Biochemist: This site mixes exposed aromatic rings with charges of both signs, so a binder has to cover greasy surface while satisfying the polar groups beside it. The target is a Cro/C1-type HTH DNA-binding domain protein, and the binder is an antibody Fv, numbered sequentially along each chain.

Target: MLMVVDIKLREILEKRGHSGKPYRQLAQEIGISHVPLWKMLNGEPYNPSLEMLDKICTFLRCQPGDILRRRR

Starting Fv: VH: QVQLVQSGAEVKKPGASVKVSCKASGYTFTSYTINWVRQAPGQGLEWMGLINPSTGSTNYAQKLQGRVTMTTDTSTSTAYMELRSLRSDDTAVYYCARLEDPYGFAYWGQGTLVTVSS VL: DIQMTQSPSSLSASVGDRVTITCKASQNIDVDLGWYQQKPGKAPKRLIYSGNTLDSGVPSRFSGSGSGTEFTLTISNLQPEDFATYYCQQNHIKPFTFGQGTKLEIK

Computed backbone of the complex, before any changes:
């Protein structure tokens, strides 16, 4: 049985006013590599580390639960 | 060496469904999405959607929403694309392709001709 | 969605010519554009990724340039095997859309 946690990063970026920003610029502002960010934005397989989640949440002023959603 | 091998050609009547398979080898299947692209005779390439094999998450082209289902079987490293309620304008060659991060599609299946004849 | 518009839709040229195909994106895609060659009955073959990087085994007579919204594919010293249809495709943000294609015919 597949238990899945989705990364809903694009949605929270829109809520925090970052729509339309090129992902390379966004990665620089967050302080992460652009390839992981591109993967998370486009639904490619990626398991972010707790450190990466912390950087994203610091930038967006949000909680990990605002980014992650468990299906079922 | 990365290979994507698709199921054989199909002939269908309007209203039927088709399910095309794409067996992957030579890489870790769950590390890349499988994207589906179709091409009607004499026409260009049309991105249909993708599936993430590690999560089962899908994203479909808006015009196909509600008619397409993409699935995977990780135990056999196989992706599937099912298109329902077939119409004559669904006649096309259907390709699977592996997305290379932000670098596009280096690896394609050989294509599967689906003919929808009225 | 990002729309990709190629020009021209078709062209004819002679062996030895230099041809240029243009692709315009409806919004900024940085350098996230690939060029593909497709011959009849075959799957597309990636020629160029990231706007200007040649894929392995692609002859150096192919080159790509551009960033942002305007990109070009140039084929120098056109060869008979270059007779094909060419597509651009953006992989900046899903859905990963293709241009409508450019059919290159050799006179």
């Amino acid at each position: 049985m597949l238990m899945v946690v989705d990364i809903k990063l694009r949605e929270i970026l829109e809520k925090r006013g970052h729509s339309g920003k090129p992902y390379r610029q966004l990665a620089q502002e967050i302080g992460i590599s652009h390839v992981p960010l591109w993967k998370m934005l486009n639904g490619e397989p990626y398991n972010p580390s707790l450190e990466m989640l912390d950087k994203i949440c610091t930038f967006l002023r949000c909680q990990p639960g605002d980014i992650l959603r468990r299906r079922r | 060496q990365v290979q994507l091998v698709q199921s054989g050609a199909e002939v269908k009547k309007p209203g039927a469904s088709v399910k095309v398979s794409c067996k992957a080898s030579g890489y870790t299947f769950t590390s890349y999405t499988i994207n589906w692209v179709r091409q009607a005779p004499g026409q260009g390439l049309e991105w249909m959607g993708l599936i993430n094999p590690s999560t089962g998450s899908t994203n479909y082209a808006q015009k196909l929403q509600g008619r397409v289902t993409m699935t995977t079987d990780t135990s056999t490293s196989t992706a599937y694309m099912e298109l329902r309620s077939l119409r004559s304008d669904d006649t096309a060659v259907y390709y699977c392709a592996r997305l290379e991060d932000p670098y596009g599609f280096a690896y394609w299946g050989q294509g599967t001709l689906v003919t929808v004849s009225s | 969605d990002i729309q990709m518009t190629q020009s021209p839709s078709s062209l004819s040229a002679s062996v030895g010519d230099r041809v240029t195909i243009t692709c315009k994106a409806s919004q900024n895609i940085d350098v996230d554009l690939g060029w593909y060659q497709q011959k009849p009955g075959k799957a597309p073959k990636r020629l160029i990724y990231s706007g200007n990087t040649l894929d392995s085994g692609v002859p150096s007579r192919f080159s790509g340039s551009g960033s942002g919204t305007e990109f070009t594919l140039t084929i120098s010293n056109l060869q008979p095997e270059d007779f094909a249809t060419y597509y651009c495709q953006q992989n900046h943000i899903k859905p990963f859309t293709f241009g409508q294609g450019t059919k290159l015919e050799i006179k």

Structural biologist: Every structure and outcome here is computed, not measured. Each variant is compared with the parent, the best design so far.

Biochemist: VL D32 hydrogen-bonds to target Y23 and pairs with R24, while VL F96 rests against W38 and N42. How would you describe the impact of VL D32I+F96N?

Structural biologist: Strongly negative, the prediction says. No reliable pose emerges, so new contacts are unknown. Losing a charge pair and an aromatic contact together may be too much.

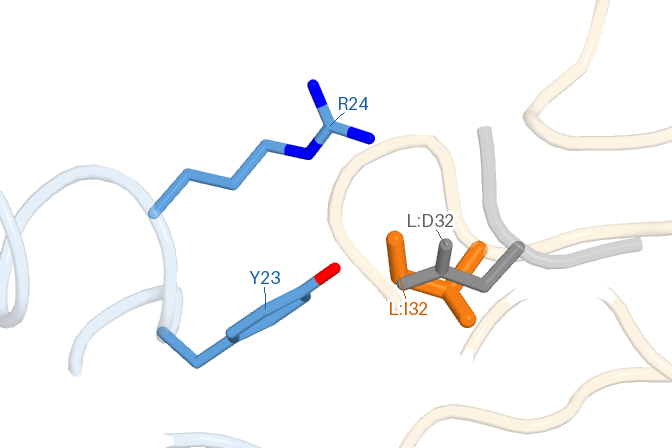
VL D32I beside target Y23 and R24, with the old side chain gray, the new one orange and target residues blue. Throughout, dashed lines are the polar contacts of just the one model drawn; the description keeps to bonds found in a majority of the models.

Biochemist: VH L99 contacts target W38 and E44. VH D101 touches V35 and pairs with K39, but lies near the like-charged E44. VL D30 pairs with R24. Good or bad for binding: VH L99A+D101G with VL D30E?

Structural biologist: Good, by a large predicted margin, and this becomes the parent. VL E30 keeps the salt bridge, contacts target P22 and hydrogen-bonds to the Y23 and R24 backbone. VH A99 only grazes E44, while the VH G101 backbone hydrogen-bonds to it. Longer reach and less repulsion could both contribute.

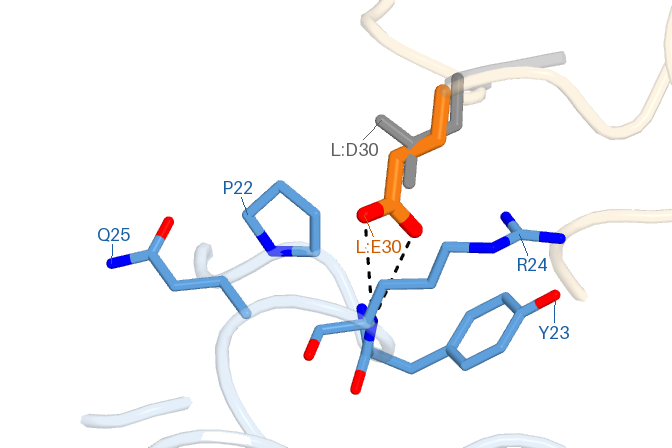
VL D30E with target P22, Y23 and R24.

Biochemist: VH N52 hydrogen-bonds to the target G43 backbone and lies against P45, which VH S54 just brushes. Is VH N52G+S54N a good idea?

Structural biologist: A bad idea; predicted binding drops. VH N54 gains packing and a backbone hydrogen bond with target M3, but VH G52 makes no lasting contact. The new contacts apparently cannot replace the old.

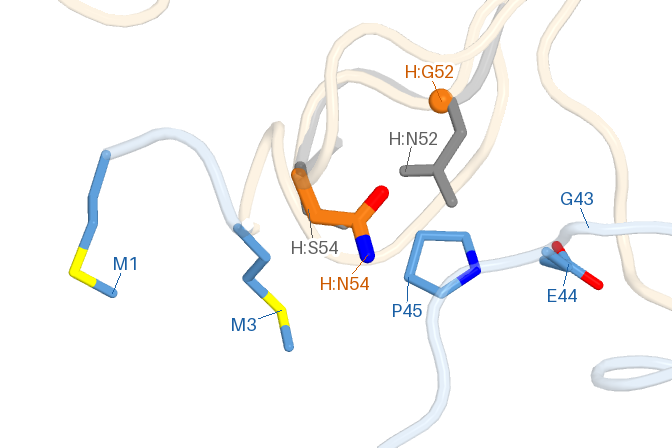
VH N52G+S54N near target M3, G43 and P45.

Biochemist: With VH N52 holding target G43 and the VH G101 backbone holding E44, does VH N52Y+G101S cost us anything?

Structural biologist: Yes, the model expects weaker binding. VH Y52 lies against target E44 and P45, and VH S101 touches W38 and hydrogen-bonds to E44. The G43 bond disappears again, as does one from VH T55 to R71, which may outweigh the added packing.

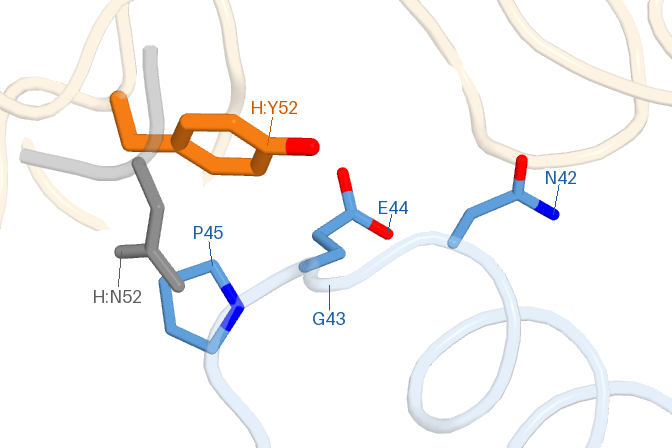
VH N52Y near target G43, E44 and P45.

Biochemist: VH S57 hydrogen-bonds to target R71, VH P102 sits against V35 and W38, and the VL N91 backbone bonds to W38. What is the impact of VH S57L+P102I with VL N91L?

Structural biologist: Negative, most likely. VH L57 merely packs against R71, VH I102 trades V35 for Y23, and VL L91 keeps the backbone bond. Proline may have helped shape CDR-H3, though the mutations cannot be separated.

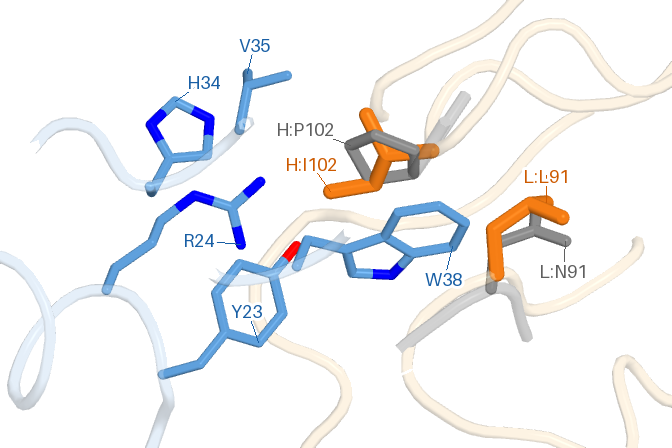
VH P102I and VL N91L with target Y23, V35 and W38.

Biochemist: VL D32 grips target Y23 and R24. VL H92 contacts P22 and Y23, and its backbone bonds to W38 and N42. Good or bad: VL D32A+H92Y?

Structural biologist: Bad, as modelled. VL A32 loses both the hydrogen bond and the salt bridge. VL Y92 keeps Y23 and N42 but lets go of P22 and W38. I suspect the missing carboxylate, since both variants lacking it fare poorly.

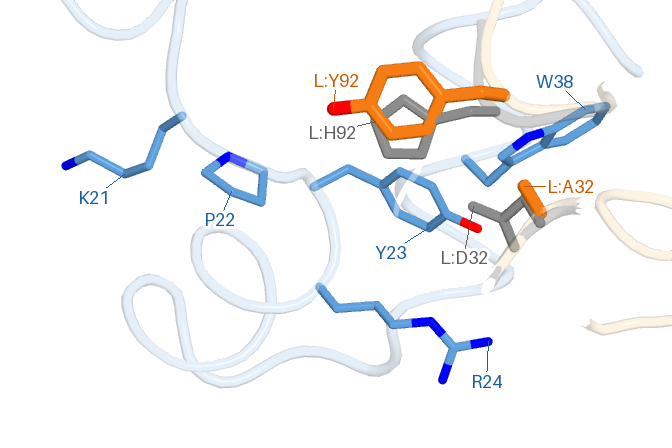
VL D32A+H92Y with target Y23, R24 and W38.

Biochemist: VH S57 bonds to target R71, and VL I93 leans on R10. Good idea or bad: VH S57G with VL I93V?

Structural biologist: Neither, really. Predicted binding holds steady, and the parent stays. VH G57 loses its contact, and VL V93 only skims R10 and N42. Both original contacts look dispensable.

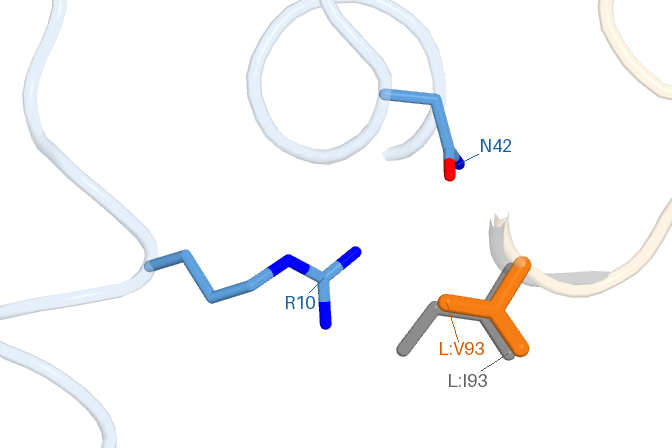
VL I93V near target R10 and N42.

Biochemist: VH S31 grazes target E44 and P45. Does VH S31A cost anything, together with VL I93N at the R10 contact?

Structural biologist: No cost is predicted, nor any gain worth keeping. VH A31 remains peripheral, and VL N93 hydrogen-bonds to R10. That arginine seems to accept polar or greasy neighbours.

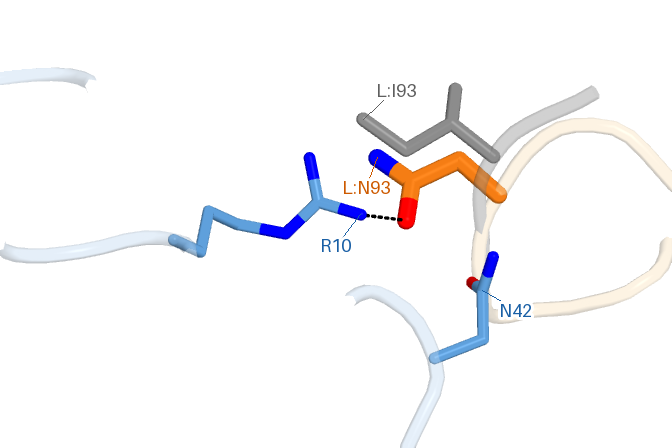
VL I93N near target R10 and N42.

Biochemist: VH Y32 hardly reaches target E44 and P45, while VL E30 binds the R24 side chain and nearby backbone. What about VH Y32Q with VL E30L?

Structural biologist: The predicted impact is strongly negative. VH Q32 stays marginal. VL L30 covers target P22, Y23 and R24 but forms no salt bridge or hydrogen bonds. This loop probably needs an acceptor for its backbone NH groups and a countercharge for its arginine.

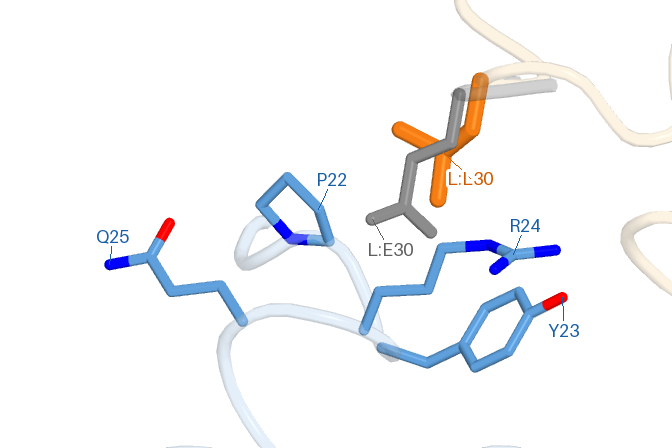
VL E30L with target P22, Y23 and R24.

Biochemist: VH Y103 brushes target H34 and V35, and VL F96 packs against W38 and N42. Good or bad: VH Y103R with VL F96Y?

Structural biologist: Bad, in the prediction. VH R103 scarcely meets V35. VL Y96 keeps W38 but loses N42, as does the VL H92 backbone. The added hydroxyl may fit poorly, though the arginine could share the blame.

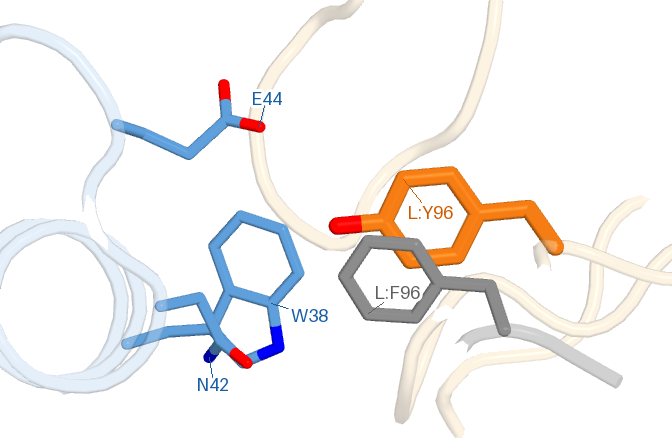
VL F96Y with target W38 and N42.

Biochemist: VL V31 grazes target R24, VL H92 spans P22, Y23, W38 and N42, and VL K94 hydrogen-bonds to L41 and N42. Is VL V31D+H92Y+K94R a good idea?

Structural biologist: Neither good nor bad; computed binding barely moves, so the parent stands. VL D31 forms no salt bridge, and VL Y92 keeps both backbone bonds. VL R94 adds a hydrogen bond but sits near target R10, so repulsion may offset any benefit.

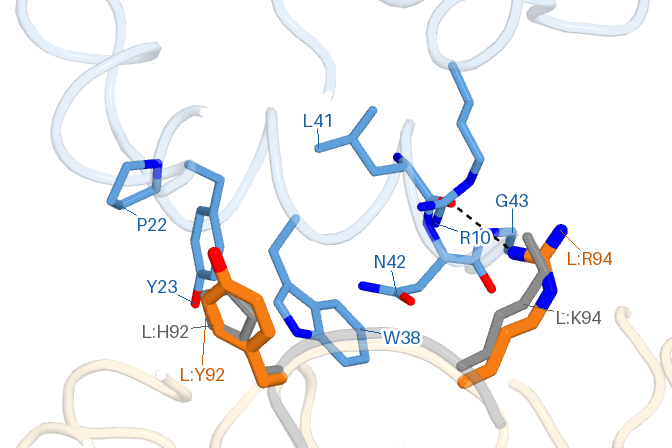
VL H92Y+K94R with target R10, Y23, L41 and N42.

Biochemist: VH T33 packs against target E44, and VL H92 still lies on P22 and Y23. Does VH T33S with VL H92Y cost us binding?

Structural biologist: No, it gains predicted binding and becomes the parent. VH S33 hydrogen-bonds to E44, and VL Y92 adds a bond to the Y23 backbone. Those bonds may explain the gain, but tyrosine brought no improvement in earlier combinations, so neither mutation gets sole credit.

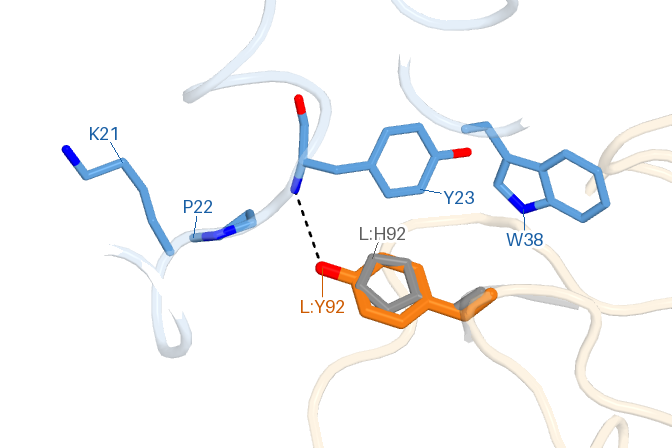
VL H92Y with target P22, Y23 and W38.

Biochemist: VH G101 now just skims target W38, while VL Y92 bonds to Y23, W38 and N42. What is the impact of VH G101D with VL Y92I?

Structural biologist: Negative, most likely. VH D101 regains target V35 and the K39 salt bridge, but VL I92 loses the Y23 and W38 hydrogen bonds, and VL K94 loses one to N42. The restored charge pair seems insufficient compensation.

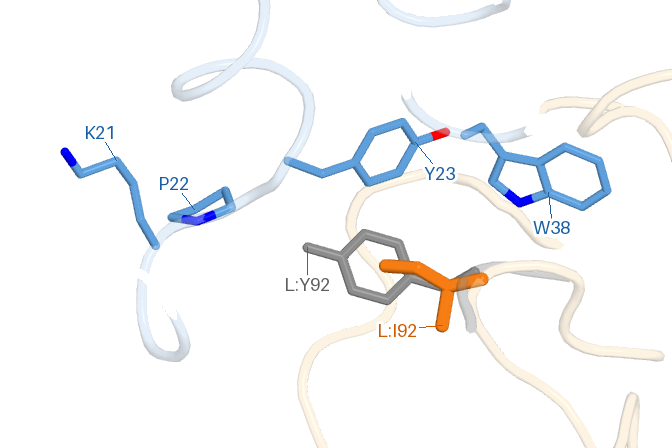
VL Y92I with target P22, Y23 and W38.

Biochemist: VH S33 bonds to target E44, VH N52 bonds to G43, and VH A99 grazes E44. Good or bad: VH S33Y+N52D+A99I?

Structural biologist: Bad, with a large predicted loss. VH Y33 and D52 keep only packing, against E44 and P45 respectively, and VH I99 brushes W38. Aspartate cannot donate a hydrogen bond to a backbone carbonyl, and extra bulk may crowd the loop.

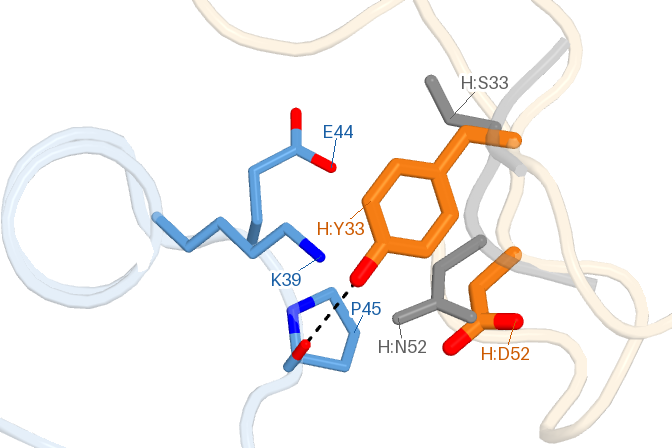
VH S33Y+N52D near target E44 and P45, with the old binder laid onto the new pose.

Biochemist: VH L50 lightly touches target N42, G43 and E44. VL K94 holds L41 and N42, close to the like-charged R10. Good idea or bad: VH L50K with VL K94F?

Structural biologist: Good idea; predicted affinity rises, and both mutations are kept. VH K50 forms a salt bridge with E44 and bonds to the N42 backbone. VL F94 gives up L41 but keeps its N42 packing and backbone bond. Moving positive charge from beside an arginine to beside a glutamate plausibly helps at both ends.

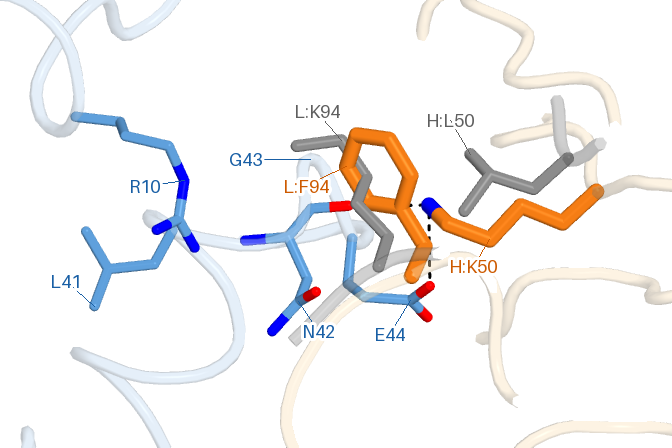
VH L50K and VL K94F with target R10, N42 and E44.

Biochemist: Which design is best overall?

Structural biologist: That one, carrying VH T33S+L50K+L99A+D101G and VL D30E+H92Y+K94F. Its modelled interface is confident, and it is predicted to bind far better than the start.

Final Fv: VH: QVQLVQSGAEVKKPGASVKVSCKASGYTFTSYSINWVRQAPGQGLEWMGKINPSTGSTNYAQKLQGRVTMTTDTSTSTAYMELRSLRSDDTAVYYCARAEGPYGFAYWGQGTLVTVSS VL: DIQMTQSPSSLSASVGDRVTITCKASQNIEVDLGWYQQKPGKAPKRLIYSGNTLDSGVPSRFSGSGSGTEFTLTISNLQPEDFATYYCQQNYIFPFTFGQGTKLEIK

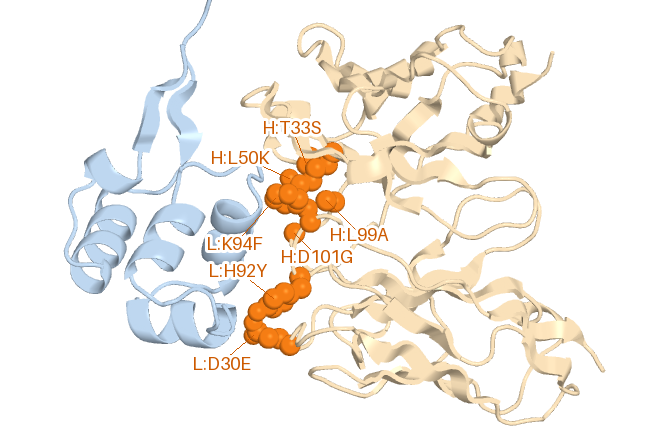
The final complex, with the target pale blue, the binder pale orange and side chains that differ from the start as orange spheres.

Biochemist: So what does this target want?

Structural biologist: The predictions favor acids at VL 30 and 32, facing target Y23 and R24, with glutamate at 30 reaching the backbone. Around target G43 and E44 they favor donors: VH S33, K50 and N52, with small residues at VH 99 and 101. Target Y23, W38 and N42 suit the rings of VL Y92, F94 and F96 and VH P102, supported by CDR-L3 backbone hydrogen bonds. VH 57 and VL 93 look tolerant.

Avoid trading those acids or donors for packing alone, replacing VH N52 or VL F96, and placing like charges beside target R10 or E44. Since every variant combines mutations, each single-position preference remains an inference.